A minibinder for an aphid trimethylguanosine synthase-like protein

The target, a trimethylguanosine synthase-like protein from Aphidinae or possibly one domain of it, had this sequence: MCKRVIAIDIDPEKIKLARHNAKICGVEDKIQFMVGDFFSIYRTIKADVLFMSPPWGGPGYAVNKIYSLKSMCESHFGGGFDIFKLAKTVAPNIAFHIPKNTDISECLRLAQDFGKVEIQQNIINGKLNSITAFYGNFNWSN

The starting minibinder had 66 residues: MSAFAAALAGKTVTPQRYRVDVEAYRRWLERRGLAEDRSFTAADLDELAGDPGFTPLPTPEARFPQ

Here is the predicted structure of the unmutated complex.
Amino acid sequence: MCKRVIAIDIDPEKIKLARHNAKICGVEDKIQFMVGDFFSIYRTIKADVLFMSPPWGGPGYAVNKIYSLKSMCESHFGGGFDIFKLAKTVAPNIAFHIPKNTDISECLRLAQDFGKVEIQQNIINGKLNSITAFYGNFNWSN
Amino acid sequence: MSAFAAALAGKTVTPQRYRVDVEAYRRWLERRGLAEDRSFTAADLDELAGDPGFTPLPTPEARFPQ
Repeated sequence: MCKRVIAIDIDPEKIKLARHNAKICGVEDKIQFMVGDFFSIYRTIKADVLFMSPPWGGPGYAVNKIYSLKSMCESHFGGGFDIFKLAKTVAPNIAFHIPKNTDISECLRLAQDFGKVEIQQNIINGKLNSITAFYGNFNWSN
Repeated sequence: MSAFAAALAGKTVTPQRYRVDVEAYRRWLERRGLAEDRSFTAADLDELAGDPGFTPLPTPEARFPQ
């Protein structure tokens, strides 16, 4: 049985870049890319793995020393905590792409039912640009 | 710029990963007398990598769960 992988973002340019990368990595045909508002479509999708990057808020996220998930989606629907709750109804394995200065204690709060979280530092041109928090079972190639 | 798109763009991205166990993290906080809501960011993980609960992992390739 093939694993169903969904990558969703409201910005079509971000999806275009993600599709291009998946093609370079040889996995484009294994991913369903969706442009859409997650709150509008989460009830219609199910997956084994969900990759998402909800809106972090405008430039203001860059001036804070510590980013709280509560600020995600301009605090709509309880921010990142409620987005994650909905994401769990879509898939058991979630990759949550979030700001580099996100409070790791909040990432761990989300991980209570998982027991762990894997934090990936996304470094571009020698500088930390963002992180991806992986929840569930992600089998990485050695 | 969207960090998600940049991370997937493959441009000079060298991801590092850390596994953080929930219970080991709580014990680490207790041993250091830190509150559970004490904040850390991803930038601090390289300095914490020697402590229990902050396990560095091999650099991943751009792959998804099977």

The site centered on a target strand running from Lys116 to Ile124, with which the binder's first strand paired through backbone hydrogen bonds. The binder's first helix rested against target Leu108, Ala111 and Gln112, and the following loop reached target Asp103 and Ile104. All structures here were computed, and the outcomes came from scoring those modelled interfaces, not from measurement. Each trial was made on the working design, the best so far, and compared with it; replacements were kept only when they improved on it.

The first trial put glutamine in place of both Ala7 and Leu57, and the prediction was essentially unchanged. Both were binder loop residues. Gln7 traded a glancing contact with target Asn21 for others around Phe51, while Gln57 only brushed target Glu118, where leucine had packed.

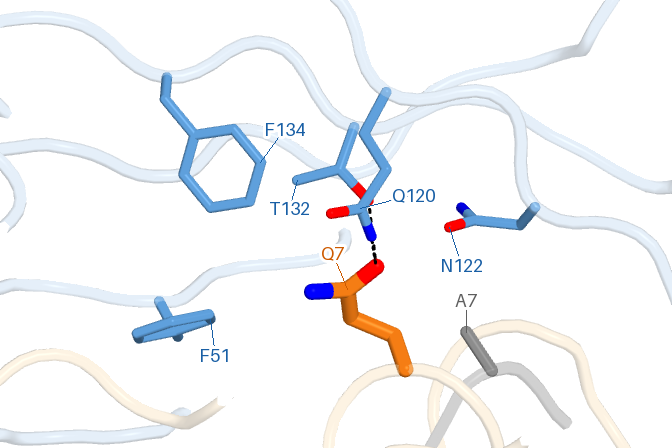
Glutamine (orange) in place of Ala7 (gray), with target residues including Phe51, Gln120 and Phe134 in blue. Dashes in these pictures mark polar contacts in a single prediction; the text counts only contacts that most of the models share.

Glutamate in place of Gly10, with aspartate in place of Phe64, scored level with the working design. Neither new strand residue held a target contact. Phe64's packing against target Val5, Val27 and Ile31 disappeared, as did binder Arg17's salt bridge to target Glu118, suggesting that neither was essential in this pose.

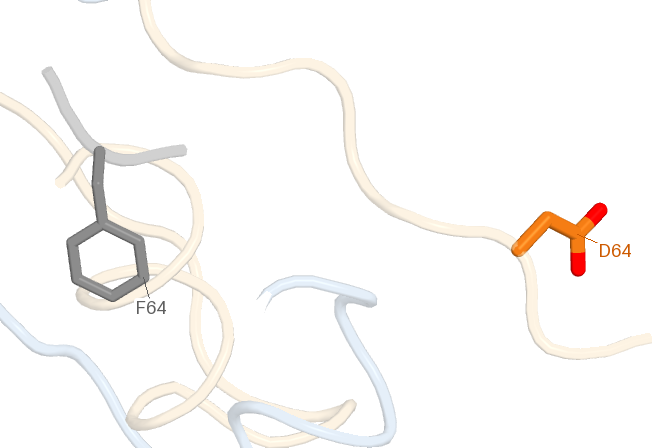
Aspartate in place of Phe64, with the old binder laid onto the new pose.

Glutamate in place of Arg38 and aspartate in place of Ala43 made no clear predicted difference. Loop position 38 still grazed target Ser105, and position 43, in the second helix, still grazed target Leu128, although the pose shifted.

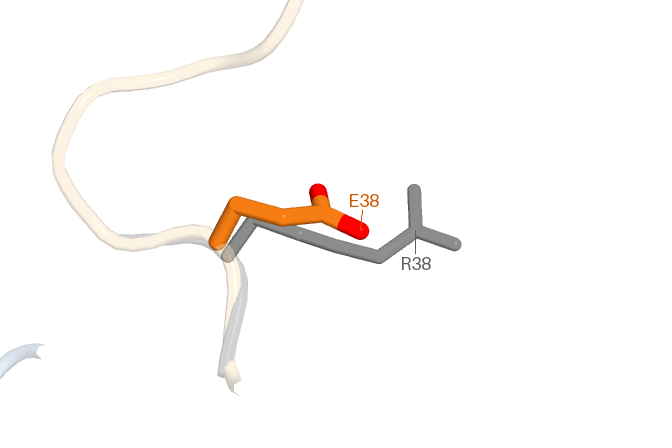
Glutamate in place of the binder's Arg38.

Isoleucine in place of Val20 was predicted to stabilize the complex and entered the working design. Like valine, it made a backbone hydrogen bond from the first strand to target Val117 and lay against target Leu108. Isoleucine keeps the beta branching that suits a strand, and its extra carbon may have filled this hydrophobic spot better. Elsewhere, binder Phe40 gained contact with target Ser105, and binder Ala42 left target Ile131.

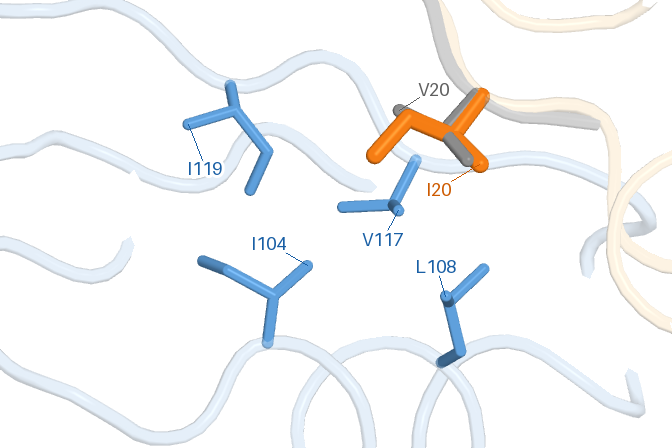
Isoleucine in place of Val20, with target Ile104, Leu108, Val117 and Ile119.

Proline in place of Arg19, with glutamine in place of Tyr25, gave a poorer predicted binder. Arginine had packed against target Lys116 and Glu118, which proline merely skimmed. In the helix, Gln25 kept contact with target Leu108 and added a hydrogen bond to Ser105, but binder Ile20 lost that leucine, and binder Val22 lost its packing on target Ala111 and its bond to Gly115. Proline may have distorted the strand, though the two replacements were not separated.

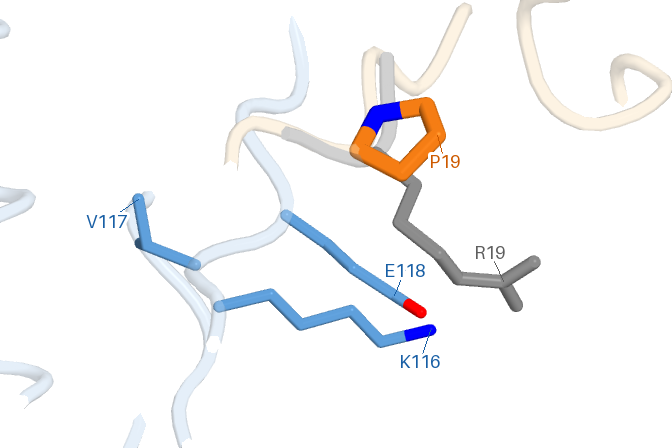
Proline in place of Arg19, with target Lys116, Val117 and Glu118.

Leucine in place of Ala5 and alanine in place of Pro15 came out even in the prediction. The loop leucine found no lasting partner, while Ala15, in the strand, met target Gln120 as proline had.

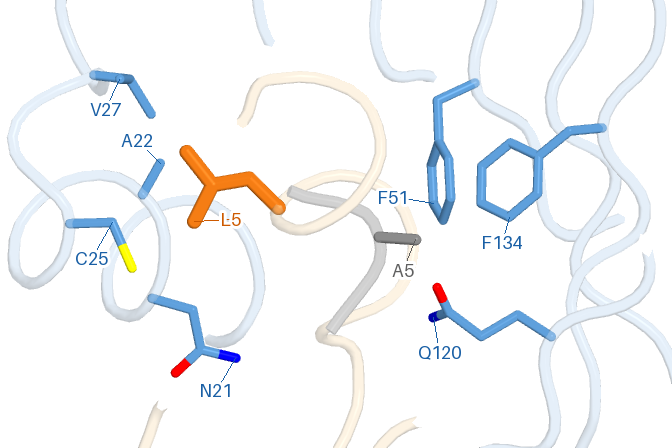
Leucine in place of Ala5, with target residues including Asn21, Phe51 and Phe134.

With serine in place of Ala7 and glutamate in place of Lys11, the score hardly moved. Ser7 settled closer to target Asn21, whereas strand position 11 lost the contact that lysine had made with target Ile124.

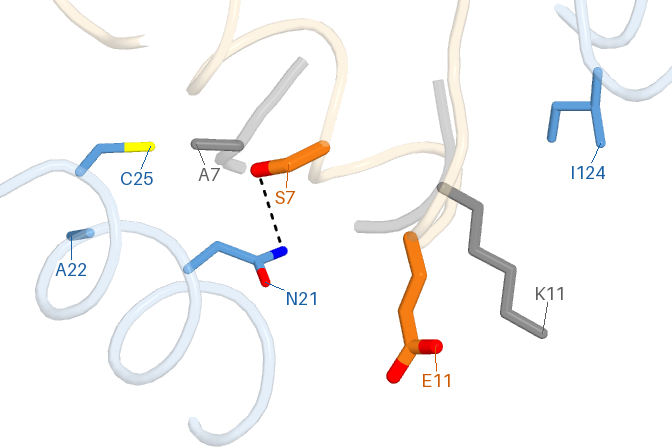
Serine in place of Ala7 and glutamate in place of Lys11, with target Asn21, Ala22, Cys25 and Ile124.

Leucine in place of both Phe4 and Gln66 was neutral in the prediction. Loop position 4 moved from target Val5 and Ile31 to Asn21, and the previously free final residue reached target Ala7 and Phe51. The new hydrophobic contacts brought no evident net benefit.

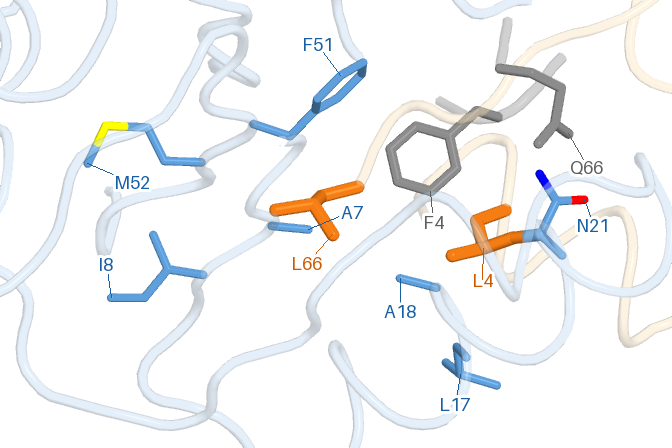
Leucine in place of Phe4 and Gln66, with target residues including Ala7, Asn21 and Phe51, and the old binder laid onto the new pose.

Threonine in place of Ser2 and aspartate in place of Leu8 yielded a comparable predicted binder. Position 2 left target Trp140, and position 8 exchanged target Phe33 and Phe51 for a faint touch on Ile24. These contacts of the opening loop apparently contributed little.

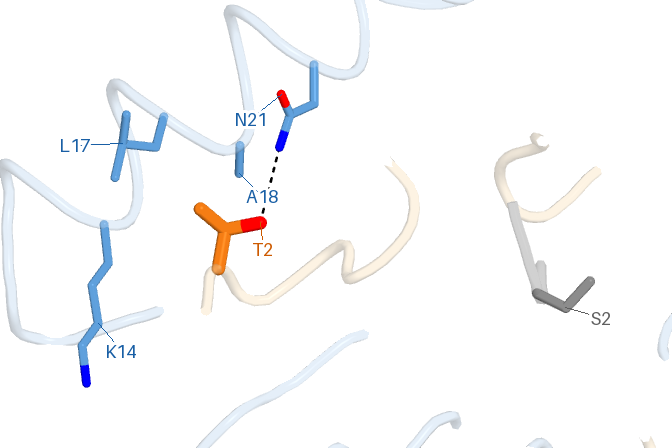
Threonine in place of Ser2, with target Lys14, Leu17, Ala18 and Asn21, and the old binder laid onto the new pose.

Methionine in place of Phe4, with alanine in place of Val13, scored about the same as the working design. Flexible, nonpolar methionine kept the contacts with target Val5 and Ile31 and added Phe51. In the strand, position 13 lost its backbone hydrogen bond to target Ile123, so a gain may have offset a loss.

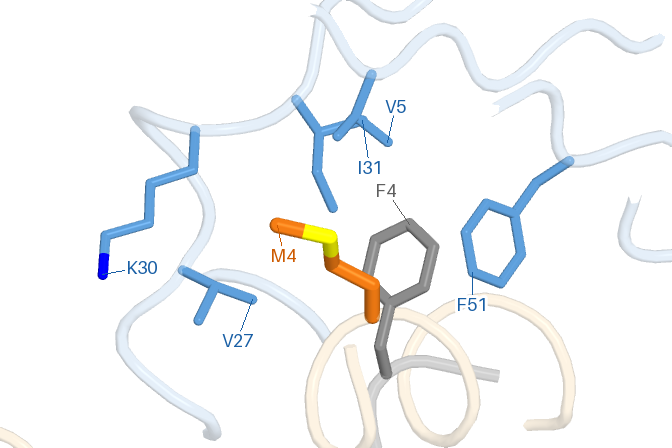
Methionine in place of Phe4, with target residues including Val5, Ile31 and Phe51.

Phenylalanine in place of Tyr25 was inferior by the score. Both rings reached from the first helix to target Leu108, and no lost contact accounted for the result. Since only the hydroxyl was removed, it presumably mattered, perhaps by suiting the polar surroundings near target Ser105.

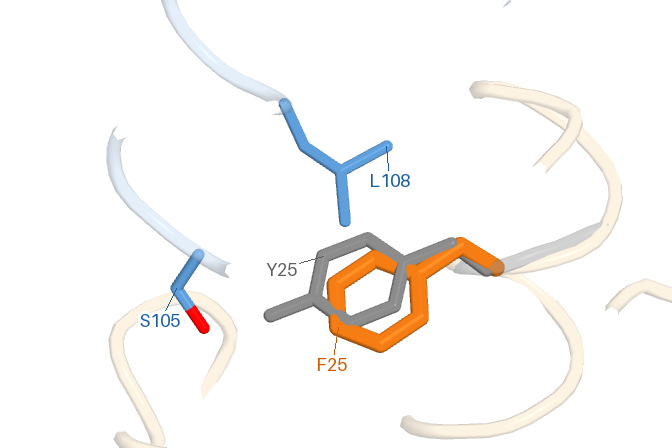
Phenylalanine in place of Tyr25, with target Ser105 and Leu108.

Tyrosine in place of Ser39 and methionine in place of Phe64 were together predicted to destabilize the complex. Tyrosine still touched target Ile66 and Asp103 but lacked serine's hydrogen bond to the aspartate, and its loop neighbor Phe40 came away from target Ser105 and Leu108. Position 64 had no persistent contact before or after, making the bulky ring at 39 the likelier cause.

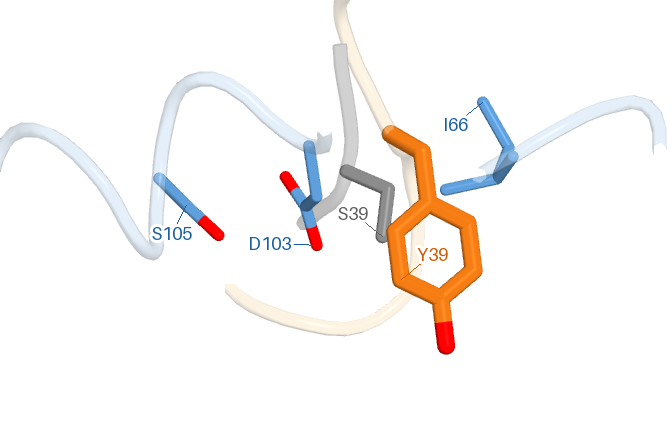
Tyrosine in place of Ser39, with target Ile66, Asp103 and Ser105.

Glutamate in place of Val22 came out behind in the prediction. From the first helix, valine had nestled against target Ala111 and Gly115, with a backbone hydrogen bond to the glycine. Glutamate lost all of this and only grazed target Leu108, probably because a long, charged side chain fitted poorly in so snug and nonpolar a spot.

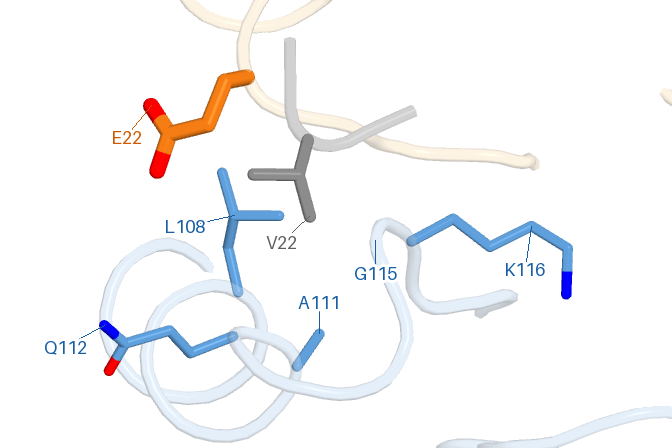
Glutamate in place of Val22, with target residues including Leu108, Ala111 and Gly115.

Leucine in place of Ala5, now with valine in place of Arg19, left predicted stability about where it was. Leu5 reached target Phe51, Phe134 and Trp140, while Val19 kept contact with target Glu118 but not Lys116. Position 19 thus seemed able to accept another residue suited to a strand.

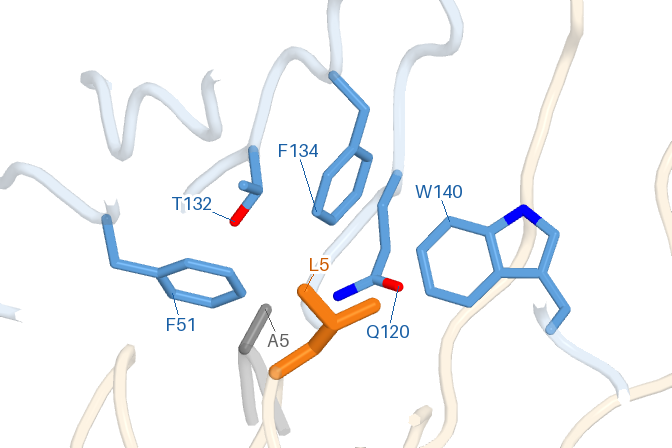
Leucine in place of Ala5, with target residues including Phe51, Phe134 and Trp140.

Glutamine in place of Pro15 and lysine in place of Gln16 were superior by the score, and both were carried forward. Gln15 stayed against target Gln120; Lys16 kept the backbone bond and packing with target Gln121 and also reached Ile123. The pose shifted, bringing binder Leu8 to target Ile124 and binder Lys11 and Thr12 to target Asn125, while binder Arg17 lost its salt bridge. Removing proline may have eased strand pairing, but alanine there had brought no gain in its own trial, and neither replacement could be credited alone.

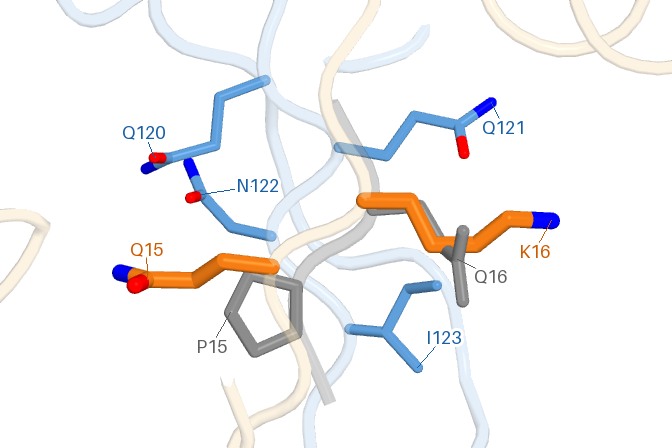
Glutamine in place of Pro15 and lysine in place of Gln16, with target Gln120 through Ile123.

Glutamate in place of Arg38, this time with valine in place of Ala62, gave a better predicted binder, which became the working design. Position 38 still only skimmed target Asp103 and Ser105, and position 62, in the third strand, remained off the interface. Farther away, binder Phe4 gained a backbone hydrogen bond to target Asn21, and binder Ala5 met target Lys14. The replaced residues' own contacts did not explain the gain.

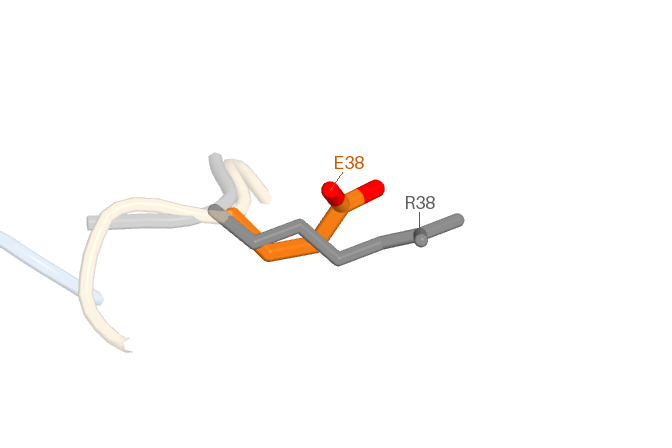
Glutamate in place of Arg38 on the binder.

Valine in place of Pro60 had no appreciable predicted effect. Neither residue engaged the target consistently from this loop, though binder Phe40 lost contact with target Leu108.

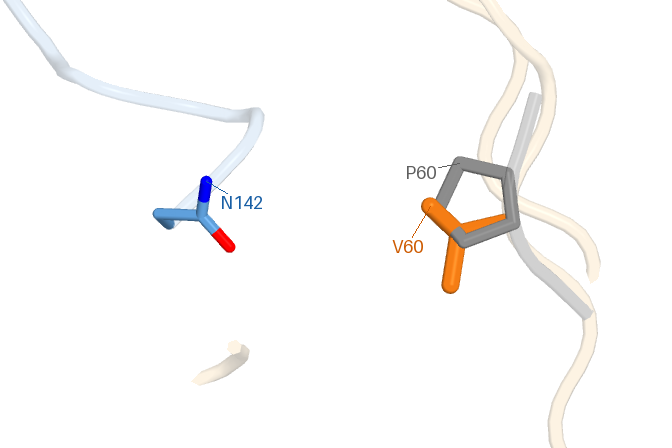
Valine in place of Pro60, with target Asn142.

Isoleucine in place of Leu57 and threonine in place of Phe64 were predicted to destabilize the complex greatly. Ile57 preserved the contact with target Glu118. Phe64, however, had by now settled against target Asn21, Ile24 and Cys25, and the small, polar threonine held none of them. Losing the ring was the likelier cause, though it was not tested alone. Its earlier harmless exchange for aspartate suggested that its value depended on the pose.

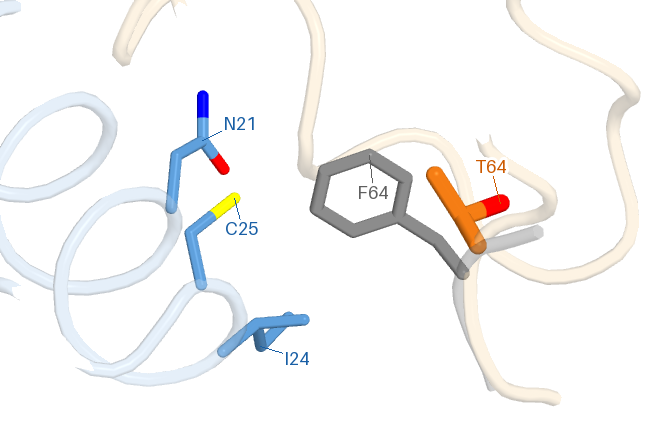
Threonine in place of Phe64, with target Asn21, Ile24 and Cys25.

Aspartate in place of Glu36 fell behind in the prediction. Both loop residues touched target Ser105 only lightly, but binder Phe4 lost its bond to target Asn21, and binder Phe64 left target Cys25. Shortening the side chain may have acted indirectly; the local contacts offered no explanation.

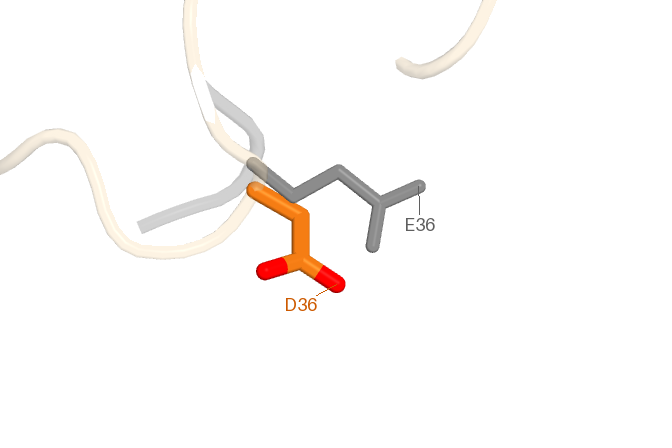
Aspartate in place of the binder's Glu36.

The best design carried Gln15, Lys16, Ile20, Glu38 and Val62 and was a far better predicted binder than the start: MSAFAAALAGKTVTQKRYRIDVEAYRRWLERRGLAEDESFTAADLDELAGDPGFTPLPTPEVRFPQ

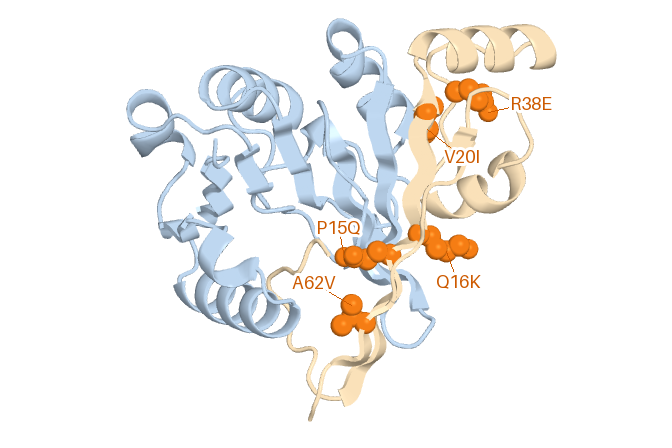
The final complex, with the target in pale blue, the binder in pale orange and the side chains that differ from the start as orange spheres.

Overall, the predictions favored a binder strand, from Thr12 to Ile20, paired along target Val117 to Asn125, with glutamine and lysine together at 15 and 16 and isoleucine at 20 against target Leu108. Beyond that strand, they favored compact, nonpolar valine at 22, tyrosine with its hydroxyl at 25 and, less certainly, a small hydrogen-bonding residue at 39 facing target Asp103. In the final pose, a large hydrophobic ring at 64 appeared important beside target Ile24. Binder Glu36, and Glu38 combined with Val62, were preferred for reasons the contacts left unclear. The predictions argued against an acidic side chain at 22 and probably against proline at 19 or bulk at 39, while extra hydrophobic contacts near the binder's ends offered little.